User: The target is the CRISPR type III-B/RAMP module-associated protein Cmr5, from Sulfolobaceae: MSTQQSSNEKLLDVATIIAISASRPAGRDAGPSVDSSTINNLLTFIQSRRDVNELLAFIMRQTGRGEIDQNTGKLLLQHLRGLSPDKAIQLLGYVKWIYETLTSRDIKMDRSKLNSVKTFSELVELIAKG

The starting antibody Fv, numbered sequentially along its heavy (H:) and light (L:) chains, is: VH: QVQLVQSGAEVKKPGSSVKVSCKASGYNFTKYAISWVRQAPGQGLEYLGYIRPKKDKTNYNEKFKGRVTITADKSTSTAYMELSSLRSEDTAVYYCARLIVDPNKLNDEGVWGQGTMVTVSS VL: DVVMTQSPLSLPVTLGQPASISCRSSQSLVDEYGNNVLNWFQQRPGQSPRRLIYKASDRDSGVPDRFSGSGSGTDFTLKISRVEAEDVGVYYCMQLNHDEDTFGQGTKLEIK

Expert: All structures and binding outcomes here are predictions, with no experimental measurements behind them.

User: H:K105 in CDR-H3 has no steady target contact. Is predicted binding preserved, improved or reduced following H:K105N?

Expert: Improved, making this the current lead. H:N105 only grazes the target's Q70, while H:R52 gains a hydrogen bond to the target's A26 backbone and H:K31 leaves its E67. Shedding positive charge may suit this arginine-rich site.

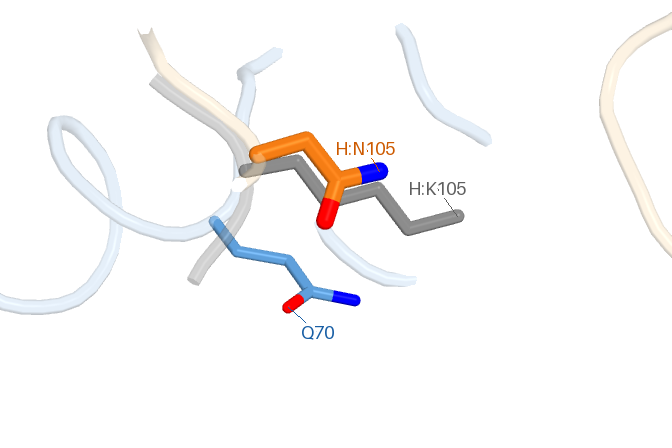
H:K105N beside Q70, with the old side chain gray, the new one orange and target residues blue. Each close-up shows one of several predicted models, with close polar atoms joined by dashes; the text goes by what most predictions agree on, which may be fewer bonds.

User: H:Y50 rests against the target's R28 and hydrogen-bonds to its D29; H98 of the light chain makes a backbone hydrogen bond to R28. True or false: H:Y50F + L:H98W is predicted to outperform the current lead.

Expert: False, it falls far behind, with no reliable bound structure. Phenylalanine lacks the hydrogen-bonding hydroxyl and tryptophan may crowd CDR-L3, but their effects cannot be separated.

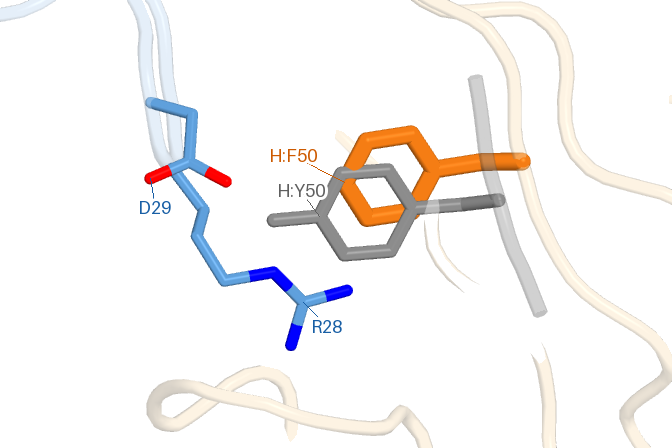
H:Y50F near target R28 and D29.

User: L:Y33 lies against target P25, R111 and L114, and the L:L96 backbone bonds to R28. Classify L:Y33V + L:L96W as affinity-enhancing, affinity-reducing or neutral.

Expert: Strongly affinity-reducing in the prediction, which finds no convincing placement. Valine may be too short to replace the ring, or tryptophan too bulky near R28.

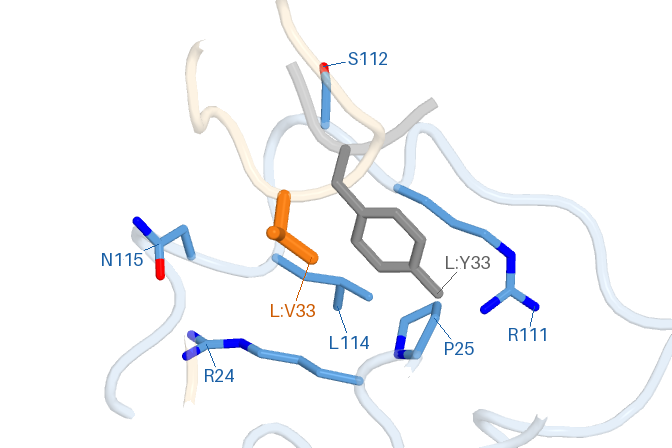
L:Y33V among target P25, R111 and L114.

User: H:I100 touches target G27, and L:D101 forms a salt bridge with R28. Is H:I100R + L:D101S expected to keep, gain or lose binding?

Expert: Likely to lose a great deal. The complex is uncertain, but adding a positive charge and removing a negative one could both be unfavorable beside R28.

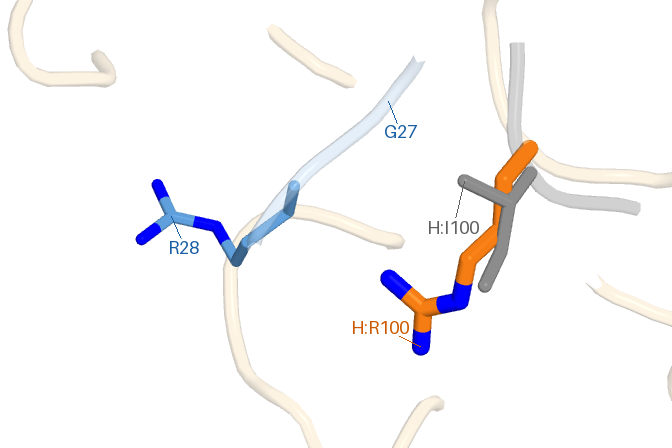
H:I100R beside target G27 and R28.

User: H:Y50F + L:Y33G alters the tyrosine at target R28 and D29 and the one at P25, R111 and L114. Is modelled binding up, down or flat?

Expert: Far down, without a dependable pose. Glycine strips away the CDR-L1 ring and may loosen the loop, though the lost H:Y50 hydroxyl could contribute.

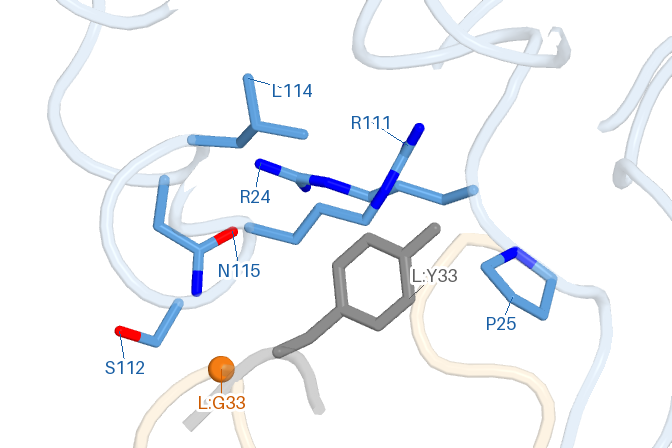
L:Y33G near target P25, R111 and L114.

User: In CDR-H2, H:R52 hydrogen-bonds to the target backbone at A26 and R28 and touches D29 and A30; H:K57 also touches D29. Does H:R52K + H:K57E preserve, improve or reduce predicted binding?

Expert: It reduces it sharply, leaving the new contacts unresolved. Glutamate may repel D29, and lysine may not reproduce arginine's hydrogen bonds.

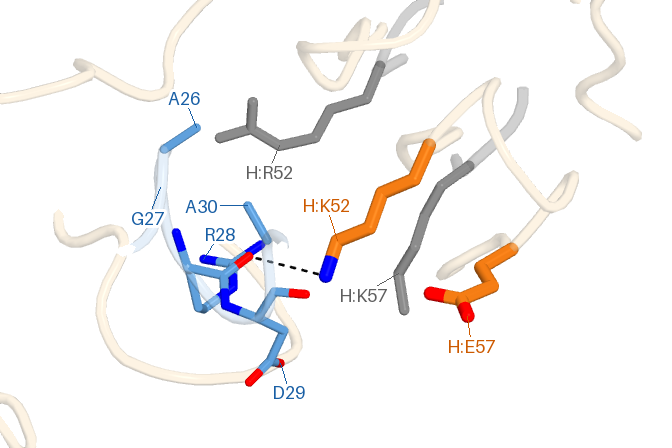
H:R52K + H:K57E along target A26 to A30.

User: H:N105 brushes target Q70, and L:D99 brushes R28. True or false: H:N105G + L:D99T would beat the current lead.

Expert: False, it is predicted to underperform. H:G105 has no stable contact, and L:T99 still skims R28. Nearby packing shifts, with H:P103 gaining P25 and A26 while H:D102 loses A26. These contacts do not clearly explain the decline.

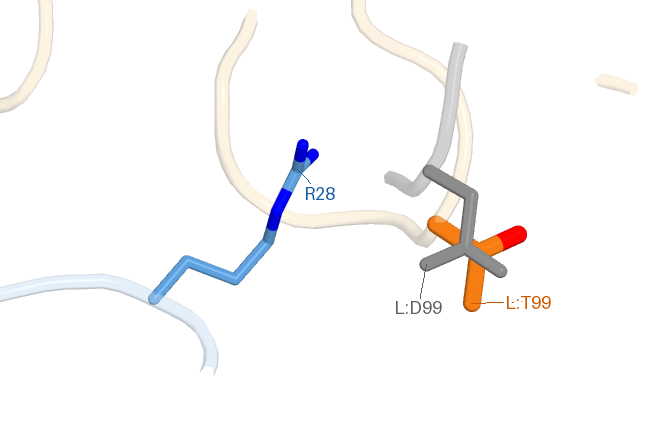
L:D99T beside target R28.

User: H:V101 grazes target G27; H:N104 hydrogen-bonds to S33 and the S21 backbone and sits against D69. How would you classify the computed affinity effect of H:V101R + H:N104L?

Expert: Strongly affinity-reducing, with no trustworthy pose. Leucine cannot make asparagine's side-chain hydrogen bonds, and arginine adds bulk and charge near R28. Either could be responsible.

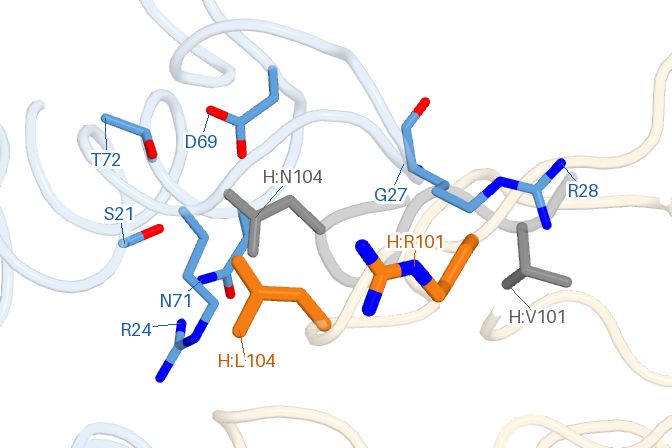
H:V101R + H:N104L laid onto the earlier design's pose, near target S21, G27, R28 and D69.

User: H:R52 contacts target A26, R28, D29 and A30, while L:Y33 covers P25, R111 and L114. Should we expect H:R52A + L:Y33H to keep, gain or lose binding?

Expert: A large loss is expected, and no clear binding arrangement emerges. Alanine gives up most of arginine's reach, and the smaller, more polar histidine may cover the tyrosine's patch poorly.

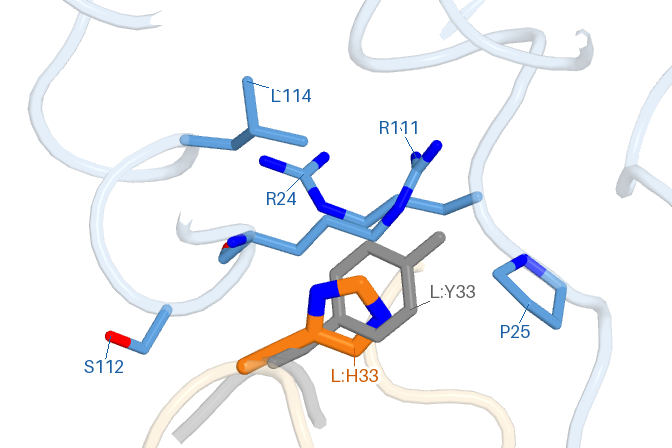
L:Y33H laid onto the earlier design's pose, near target P25, R111 and L114.

User: H:R52L + L:N35D replaces that same arginine and a CDR-L1 asparagine that just reaches target N115. Up, down or flat?

Expert: Predicted binding goes up, and both edits enter the current lead. H:L52 rests on A30, and L:D35 forms a salt bridge with R24. H:K55 gains a hydrogen bond to the D29 backbone, while H:N104 trades its S33 bond for one to D69 and meets N71. The new charge pair plausibly helps while leucine retains some packing, but neither edit is isolated.

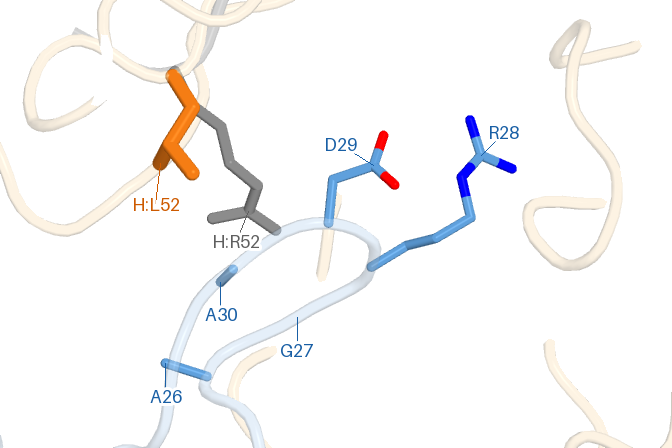
H:R52L along target A26 to A30.

User: H:Y50 hydrogen-bonds to target D29, and the L:D99 backbone now bonds to R28. Is computed binding preserved, improved or reduced after H:Y50G + L:D99S?

Expert: Improved, so this becomes the current lead. H:G50 makes no lasting contact, L:S99 only brushes R28, and H:L106 gains packing against N71. The contacts hardly explain the gain; perhaps the loops settle differently, or removing an acid near D29 eases repulsion.

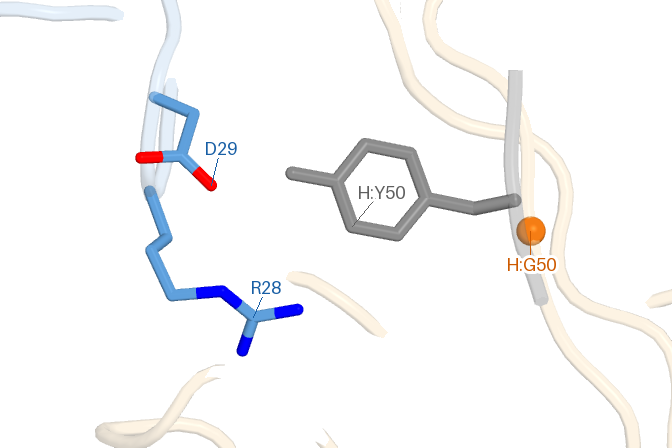
H:Y50G near target R28 and D29.

User: H:N104 now nestles against target R24, D69 and N71, hydrogen-bonding to D69 and the S21 and N71 backbones. True or false: H:N104D would outperform the current lead.

Expert: False, it is predicted to do far worse, with no credible pose. Aspartate is similar in size, but its side chain cannot donate hydrogen bonds and probably repels D69.

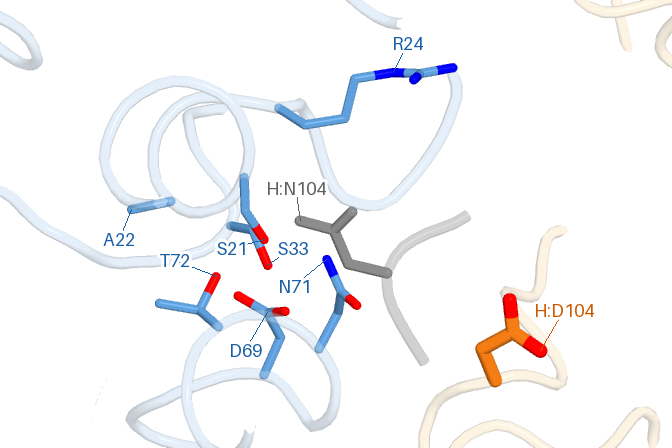
H:N104D laid onto the earlier design's pose, among target S21, R24, D69 and N71.

User: H:K31 in CDR-H1 hydrogen-bonds to the target's G66 backbone, and H:D102 lies against A26. Is H:K31L + H:D102L affinity-enhancing, affinity-reducing or neutral?

Expert: Strongly affinity-reducing, as modelled. H:L31 sits against the target's D35, H:L102 scarcely reaches A26, and H:N104 loses its R24 packing. A hydrophobic group beside an acid seems a poor trade for a hydrogen bond, and CDR-H3 may also be disturbed.

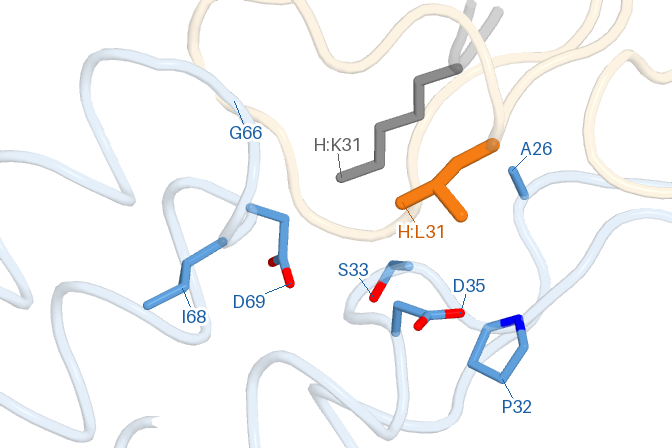
H:K31L near target D35 and G66.

User: H:N104 engages target S21, R24, D69 and N71, while L:S99 grazes R28. Is H:N104T + L:S99D expected to keep, gain or lose binding?

Expert: Likely to lose heavily. H:T104 only skims N71, and H:P103 leaves R24, although H:N28 gains a hydrogen bond to E67. L:D99 regains its backbone bond to R28 but sits near the like-charged D29. Threonine's shorter reach and that repulsion may both matter.

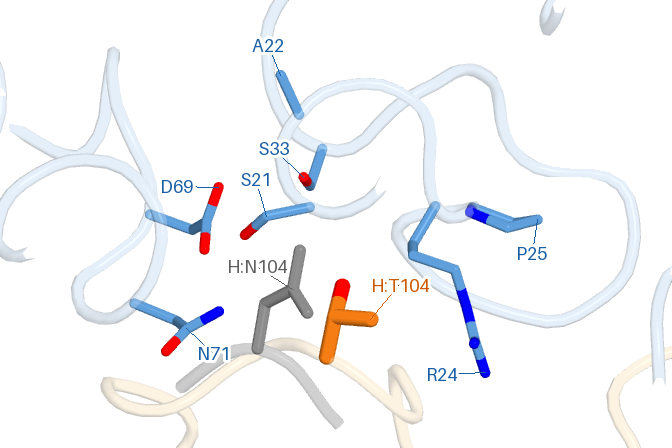
H:N104T among target S21, R24, D69 and N71.

User: Which design ranks best overall?

Expert: The one carrying H:Y50G + H:R52L + H:K105N + L:N35D + L:D99S, predicted to bind far better than the start through a confidently modelled interface: VH: QVQLVQSGAEVKKPGSSVKVSCKASGYNFTKYAISWVRQAPGQGLEYLGGILPKKDKTNYNEKFKGRVTITADKSTSTAYMELSSLRSEDTAVYYCARLIVDPNNLNDEGVWGQGTMVTVSS VL: DVVMTQSPLSLPVTLGQPASISCRSSQSLVDEYGDNVLNWFQQRPGQSPRRLIYKASDRDSGVPDRFSGSGSGTDFTLKISRVEAEDVGVYYCMQLNHSEDTFGQGTKLEIK

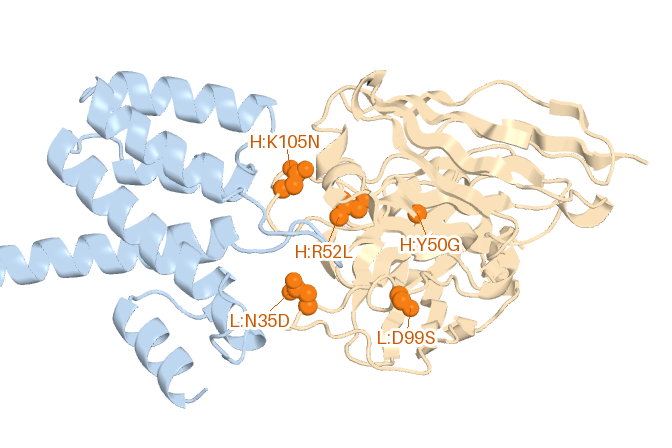
The final complex, with the target pale blue, the binder pale orange and side chains differing from the start as orange spheres.

User: What does this target want from a binder?

Expert: The predictions favor acids facing its arginines: L:D35 at R24, L:D101 at R28 and L:E32 at R111. Lysines H:K54 and H:K57 pair with the target's D35 and D29, respectively.

They also favor a neutral, hydrogen-bonding amide at H:N104, where even aspartate alone is very costly, and an aromatic L:Y33 over R24, P25, R111 and L114. H:I100, H:D102, H:P103, H:L106 and H:L52 supply packing, while the L:L96 and L:H98 backbones hold R28. Small residues are accommodated at H:G50 and L:S99, as is a neutral one at H:N105.

The predictions argue against replacing H:N104. More tentatively, since the evidence comes from paired edits, they disfavor shrinking L:Y33, adding bulk or positive charge near R28, and placing acids beside D29.